Recognition of ribonuclease VapC by a nanobody

The site on ribonuclease VapC from Rhizobiaceae posed a problem of mixed chemistry. Its helices presented hydrophobic side chains close to charges of both signs, and an adjoining loop exposed polar backbone. A binder had to cover nonpolar surface without stranding these polar groups.

Target sequence: MIILDTNVVSEPLRKMPSERVLAWLDAQPAEALYLTTITAAEILSGMAIMPDGRRKDTLREALEHLLSTVFRGRILPFDMQAAREFAVISQKAREKGAGVGLADAQIAAIAVATGFSVATRDVTPFTASGLHVINPWTA

Starting nanobody: EVQLVESGGGLVQAGGSLGLSCSASGLIFGISLMGWYRQAPGKQREFVARITPLGDTNYADTVKGRFTISRDNAKNTVYLQMNSLKPEDTAVYYCSSRELNGRSYWGQGTLVTVSS

Here is the predicted structure of the unmutated complex.
Amino acid sequence: MIILDTNVVSEPLRKMPSERVLAWLDAQPAEALYLTTITAAEILSGMAIMPDGRRKDTLREALEHLLSTVFRGRILPFDMQAAREFAVISQKAREKGAGVGLADAQIAAIAVATGFSVATRDVTPFTASGLHVINPWTA
Amino acid sequence: EVQLVESGGGLVQAGGSLGLSCSASGLIFGISLMGWYRQAPGKQREFVARITPLGDTNYADTVKGRFTISRDNAKNTVYLQMNSLKPEDTAVYYCSSRELNGRSYWGQGTLVTVSS
């Protein structure tokens, strides 16, 4: 079971999607791929700030399909188990003097709480938490 | 069931032009990532062009400036206009589709032969 970080989920929607990332996504069983509500919030917020028009409307339709159909039943919440893991992750990062972004720490906490792997372009925040991390750009 | 049907392939002289089309059904076309790939005899399939649901286009370096991908969402069709064709462009051309983080689907291909 693999949690897709925001950069992986967004890749097919970018102007110049990486062929390597698209091929990696094709190779995965669809039922093994998960999102988090953290990633959902990031992609919906990114769409919300777009200028009104046809491009925003197309993205809205694409995101509705992504969240309601493609990942139905596979969007993990930031719950109390994740909150407890987040406290541990944040304390360890402070001890090492490492800055970890809030969203990355929350996704890492969900991954630790579920025992899932993480797919991301930026592996450093997640490997520090003892997670199995996959970089689809190099895998 | 997703179906992609390519058309427009044929024999053309070097320096000539040819237009390919791909009709899609069984998918939500307006949010699909559409593309063209090609496979020459004895070679691996290679990327040619892609058009995102938002209309952004990408091209392989070998075809930039000569090929143009476009889409018509009303007709569920993607196009590849090929200009200044070279013998090296000879291949079977495949239409591809992907619904975001879903699997890719492929057409059966259409043969393009560029004679010198």

All structures and outcomes here came from computed predictions rather than measurements. Numbering runs sequentially along each chain, not by an antibody scheme. The starting nanobody served as the first lead.

Round 1. L100→I altered a CDR3 leucine that lay against target L13, A62 and L66. Following this mutation, VapC was predicted to be bound about as well as by the current lead, which was retained. Isoleucine kept target L13 and A62 but lost L66, suggesting some latitude in side-chain shape.

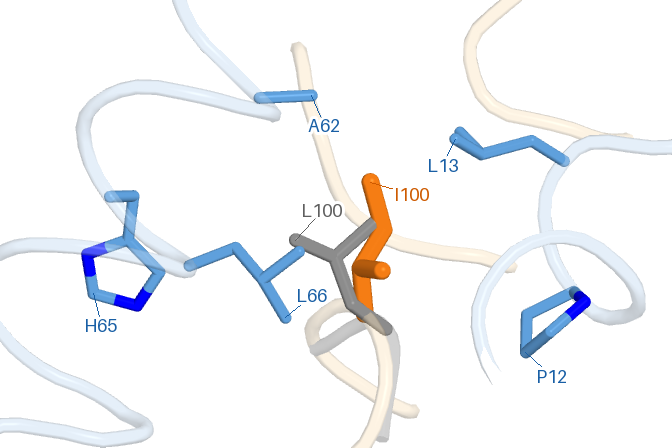
L100→I beside target L13, A62 and L66, with the old side chain gray, the new one orange and target residues blue. Dashes in these pictures mark polar contacts in a single prediction; some don't hold up in repeat predictions, and the text doesn't count them.

Round 2. D56→S removed a CDR2 carboxylate that formed a salt bridge with target R55, from a residue that also touched K15. The mutation yielded a far looser predicted binder and was discarded. No reliable pose emerged, so the lost charge pair was only a plausible cause.

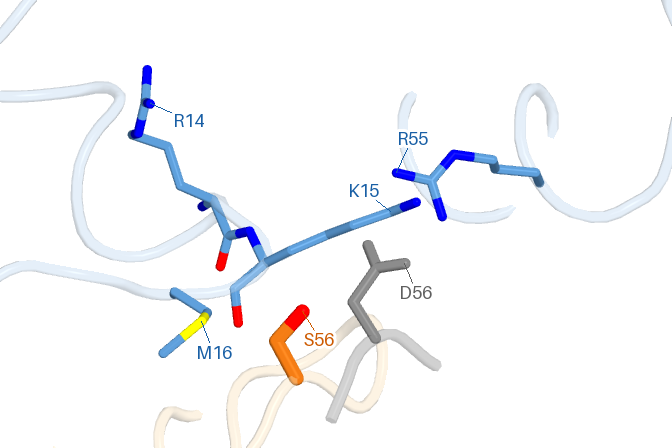
D56→S with target R14, K15, M16 and R55.

Round 3. N101→V replaced a CDR3 asparagine that hydrogen-bonded to the backbone of target V9 and contacted L66 and F71. The variant seemed, in the model, to bind more strongly, and became the current lead. Valine nestled among target L4, V9, P12, L25, L66 and F71. Elsewhere, binder E99 gained packing against target H65, while binder L54 lost its backbone hydrogen bond to target R55. Filling so hydrophobic a pocket with a nonpolar group probably outweighed the lost hydrogen bonds.

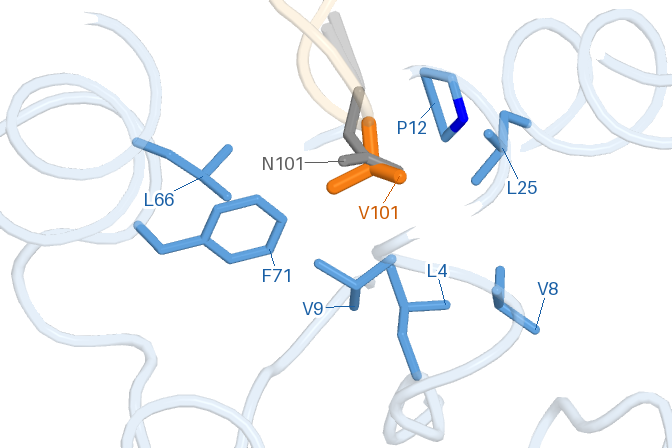
N101→V among target L4, V9, P12, L25, L66 and F71.

Round 4. I28→S + D56→S + L100→I + G102→Q spanned all three CDRs. Binder I28 had touched target H65, D56 target K15 and R55, and L100 target P12, L13, A62 and L66, while G102 grazed target V70. The set looked neutral for predicted binding and was not kept. S28 had no persistent partner, S56 kept only target K15, and I100 lost target P12. Q102 hydrogen-bonded to target H65 and met V70. Those contacts, or the V101 now present, may have made serine at 56 tolerable here.

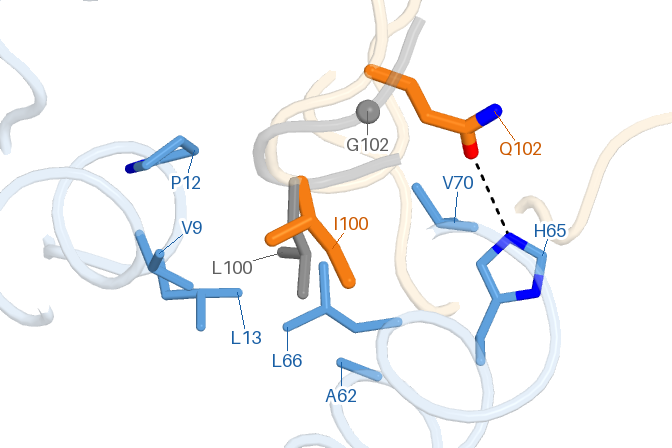
L100→I + G102→Q near target L13, A62, H65, L66 and V70.

Round 5. E99→F exchanged a CDR3 glutamate that leaned on target H65 and hydrogen-bonded to it. In computed binding the variant was much the same as the current lead, which stood. The ring spread across target A62, H65, L66 and V70, but binder L33 and R50 both lost target L22, possibly cancelling the gain.

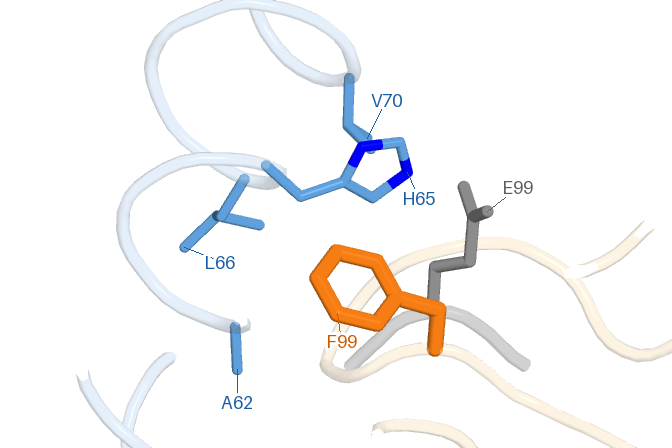
E99→F with target A62, H65, L66 and V70.

Round 6. N58→L changed a CDR2 asparagine that hydrogen-bonded to the backbone of target K15 and rested on M16. Following the mutation, VapC was expected to be bound far worse, and asparagine stayed. Leucine only brushed target M16, P17 and E19. Binder L33 traded target L22 for P12, and binder Y37 lost its packing against target E19. A nonpolar branch apparently fitted poorly beside this loop's exposed backbone.

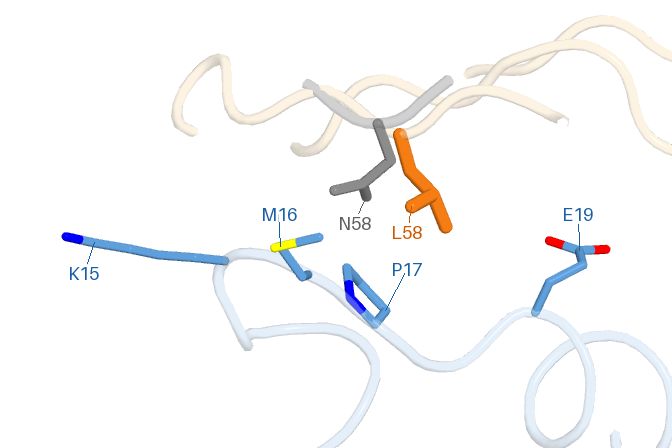
N58→L beside target K15, M16, P17 and E19.

Round 7. S104→R replaced a CDR3 serine hydrogen-bonded to target D26. It yielded a binder predicted to be equivalent to the current lead, and was not adopted. Arginine formed salt bridges with target E19 and D26, while binder V101 lost target L4. The cost of desolvating and ordering a long side chain may have offset the new charge pairs.

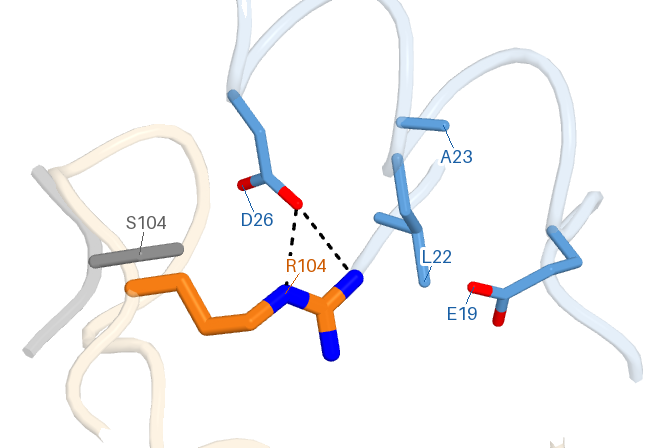
S104→R with target E19, L22, A23 and D26.

Round 8. N58→K again replaced the asparagine that engaged target M16 and the K15 backbone. The modelled variant appeared to bind far less strongly and was dropped. Lysine retained target M16 without the hydrogen bond, and binder Y37 again lost its packing on target E19. Together with the leucine result, this suggested a preference for a compact, neutral polar group.

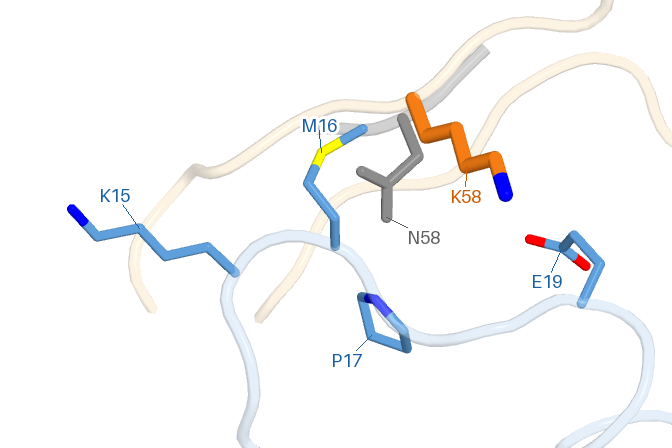
N58→K beside target K15, M16, P17 and E19.

Round 9. I28→V + D56→S + L100→G + S104→Y altered the partners of, respectively, target H65, the K15 and R55 pair, the patch around L13, and D26. The combination was predicted to hurt binding badly and was rejected. The pose shifted: V28 and Y104 kept their target partners, but S56 moved to target P17 and G100 merely skimmed target P12. Binder I31 left target E61 and H65 for L13, and binder Y37 lost its hydrogen bond to target E19. Removing a salt bridge and a hydrophobic side chain together may have unseated the nanobody, although no single mutation could be blamed.

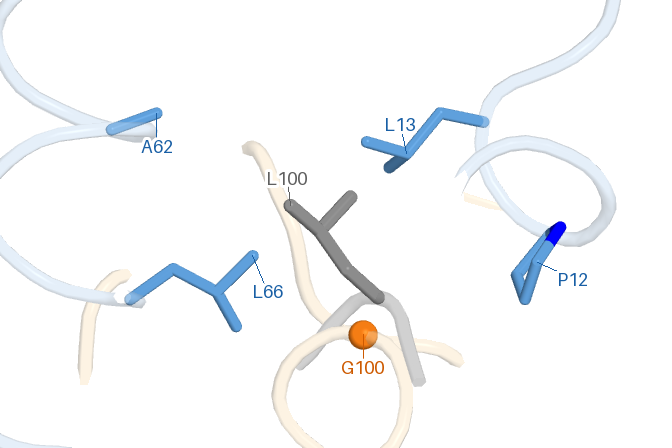
L100→G with target P12, L13, A62 and L66.

Round 10. R50→Q + L54→F + E99→Y + L100→F changed CDR2 and CDR3. Binder R50 had engaged target P17, E19 and L22, L54 target R55 and T58, E99 target H65, and L100 the patch around target L13. The variant was about level with the current lead in predicted binding and was set aside. Both phenylalanines reached target L59, F100 also met target L63, and Y99 added target V70. Q50 held target E19 by a hydrogen bond in place of a salt bridge, and binder N58 and R98 lost their hydrogen bonds to the target backbone. Added packing perhaps balanced the polar losses.

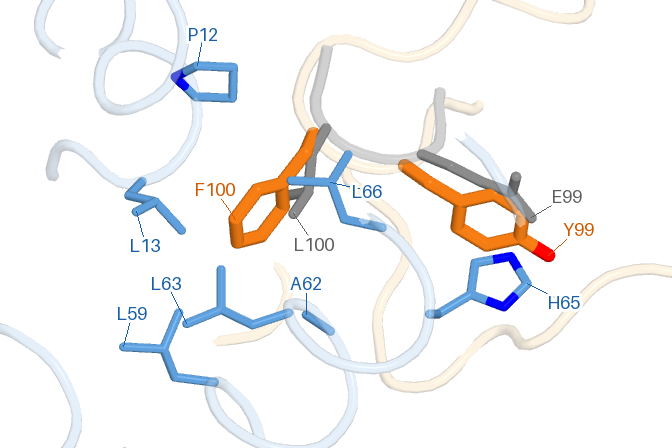
L100→F + E99→Y near target L13, L59, L63, H65 and L66.

Round 11. L33→M + E99→F + L100→A + S104→T replaced residues touching, in turn, target L22, H65, the L13 patch and D26. Following these mutations, VapC was predicted to be bound better, and all four passed into the current lead. F99 covered target A62, H65, L66 and V70, and T104 hydrogen-bonded to target D26 through both backbone and side chain. M33 and A100 made only glancing contacts. Since E99→F alone had been neutral, context seemed to matter, with alanine perhaps leaving the ring room to settle. Binder N58 lost its hydrogen bond to target K15, so that bond alone could not readily explain the sensitivity of this asparagine.

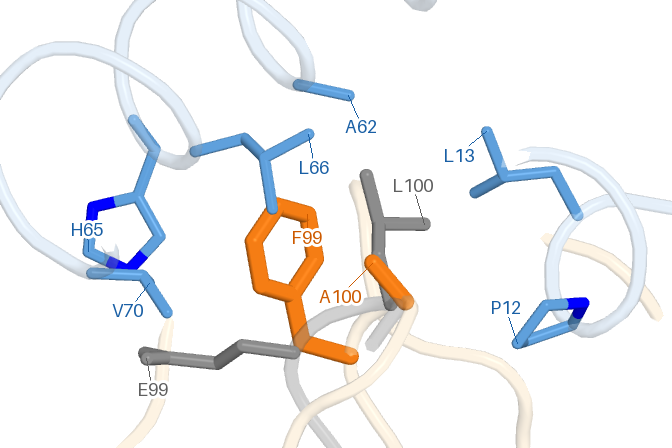
E99→F + L100→A with target P12, L13, A62, H65, L66 and V70.

Round 12. I28→Q + L54→F + F99→L + V101→I changed four hydrophobic residues. Binder I28 had met target H65, L54 target R54, R55 and T58, F99 the target surface from A62 to V70, and V101 the pocket containing target L4. The set yielded a looser predicted binder and was discarded. Q28 kept its partner, F54 traded target R54 for L59, and I101 traded target L4 for L66. L99 retained only target H65, a likely cause, though not an isolated one.

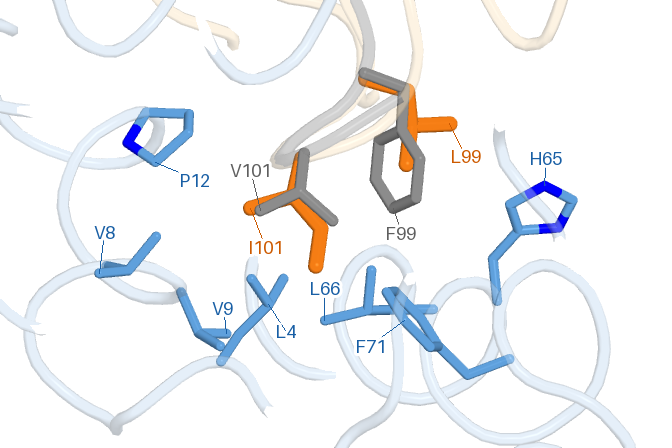
V101→I + F99→L near target L4, V9, P12, H65, L66 and F71.

Round 13. F99→E restored glutamate where the ring had covered target A62, H65, L66 and V70. By prediction, the variant seemed to bind less strongly, so phenylalanine remained. Glutamate engaged only target H65, regaining its hydrogen bond, and binder V101 lost target L4. This single reversion showed that F99 contributed in the new background, probably by burying nonpolar helix surface.

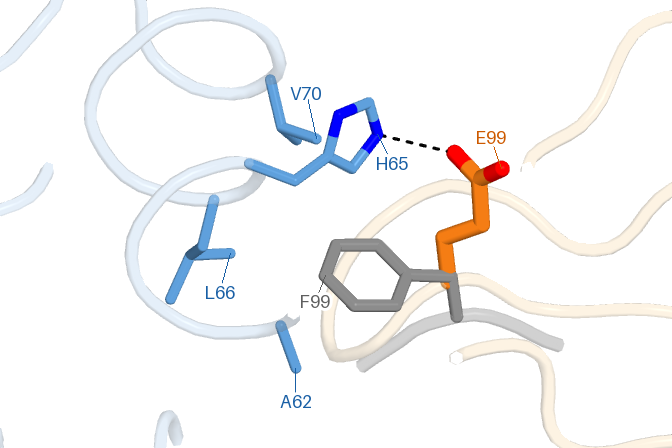
F99→E with target A62, H65, L66 and V70.

Round 14. P53→L replaced a CDR2 proline that scarcely reached target R54 and T58. It appeared to help computed binding and joined the current lead. Leucine settled against target T58, and binder T52 gained target K15. Binder L54 lost target R54 but recovered its backbone hydrogen bond to target R55. Both the added packing and release from proline's backbone constraint may have contributed.

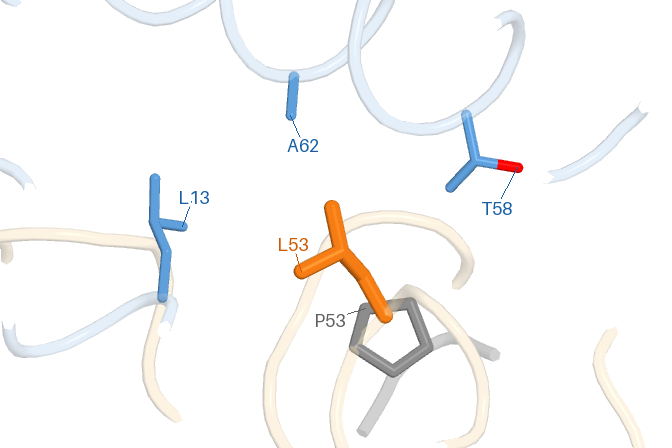
P53→L beside target L13, T58 and A62.

Round 15. L53→R put a charge where leucine had contacted target T58. The variant was a far weaker predicted binder than the current lead and was rejected. Arginine kept target T58 and hydrogen-bonded to the L13 backbone, but target R55 lost both its hydrogen bond to binder L54 and its salt bridge to binder D56. A second positive charge nearby plausibly disrupted that network.

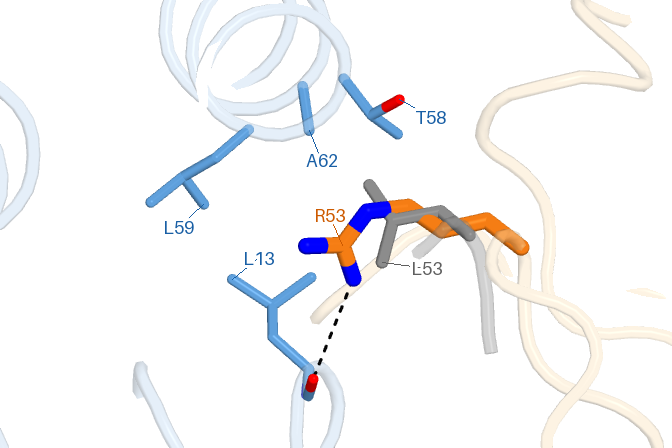
L53→R with target L13, T58, L59 and A62.

Round 16. I31→N + L54→M + F99→L + T104→R involved every CDR. Binder I31 had rested on target E61, A62 and H65, L54 on target R55 and T58, and F99 on the patch around target L66, while T104 bonded to target D26. Following these mutations, VapC was expected to be bound worse, and the current lead stood. N31 lost target H65, and L99 again touched only that histidine. M54 added target L59 and R104 formed a salt bridge with target D26, but both positions lost backbone hydrogen bonds. Reduced helix coverage may have mattered, although the effects could not be separated.

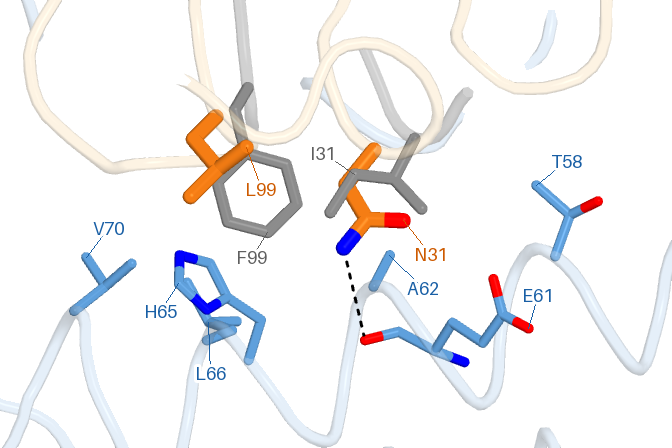
F99→L + I31→N near target E61, A62, H65, L66 and V70.

The best design overall came from round 14. It carried L33→M + P53→L + E99→F + L100→A + N101→V + S104→T and was predicted to bind far better than the starting nanobody, with a confidently modelled interface.

Final sequence: EVQLVESGGGLVQAGGSLGLSCSASGLIFGISMMGWYRQAPGKQREFVARITLLGDTNYADTVKGRFTISRDNAKNTVYLQMNSLKPEDTAVYYCSSRFAVGRTYWGQGTLVTVSS

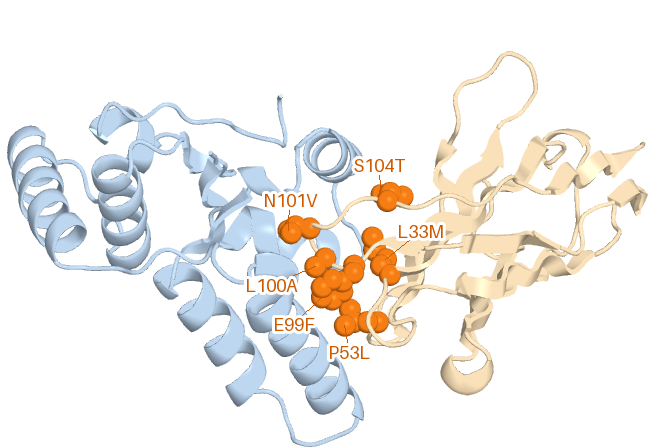
The final complex, with VapC pale blue, the nanobody pale orange and side chains that differ from the start as orange spheres.

The predictions favored a hydrophobic center supplied by CDR3: valine at binder position 101 in the pocket of target L4, V9, P12, L25 and F71, and phenylalanine at 99 across target A62, H65, L66 and V70. The ring paid off in the company of binder M33, A100 and T104. Aliphatic residues extended the coverage, with binder I28 and I31 around target H65, and binder L53 and L54 against target T58.

Around that center, they favored matched polar partners: binder Y37 and R50 for target E19, binder R98 and T104 for target D26, and binder D56 and the L54 backbone for target R55. They disfavored leucine or lysine in place of binder N58, arginine at 53 and, in the later leads, loss of the ring at 99. Removing binder D56 was tolerated in only one combination. Extra salt bridges or added bulk brought no predicted gain in several designs where existing contacts were lost in exchange.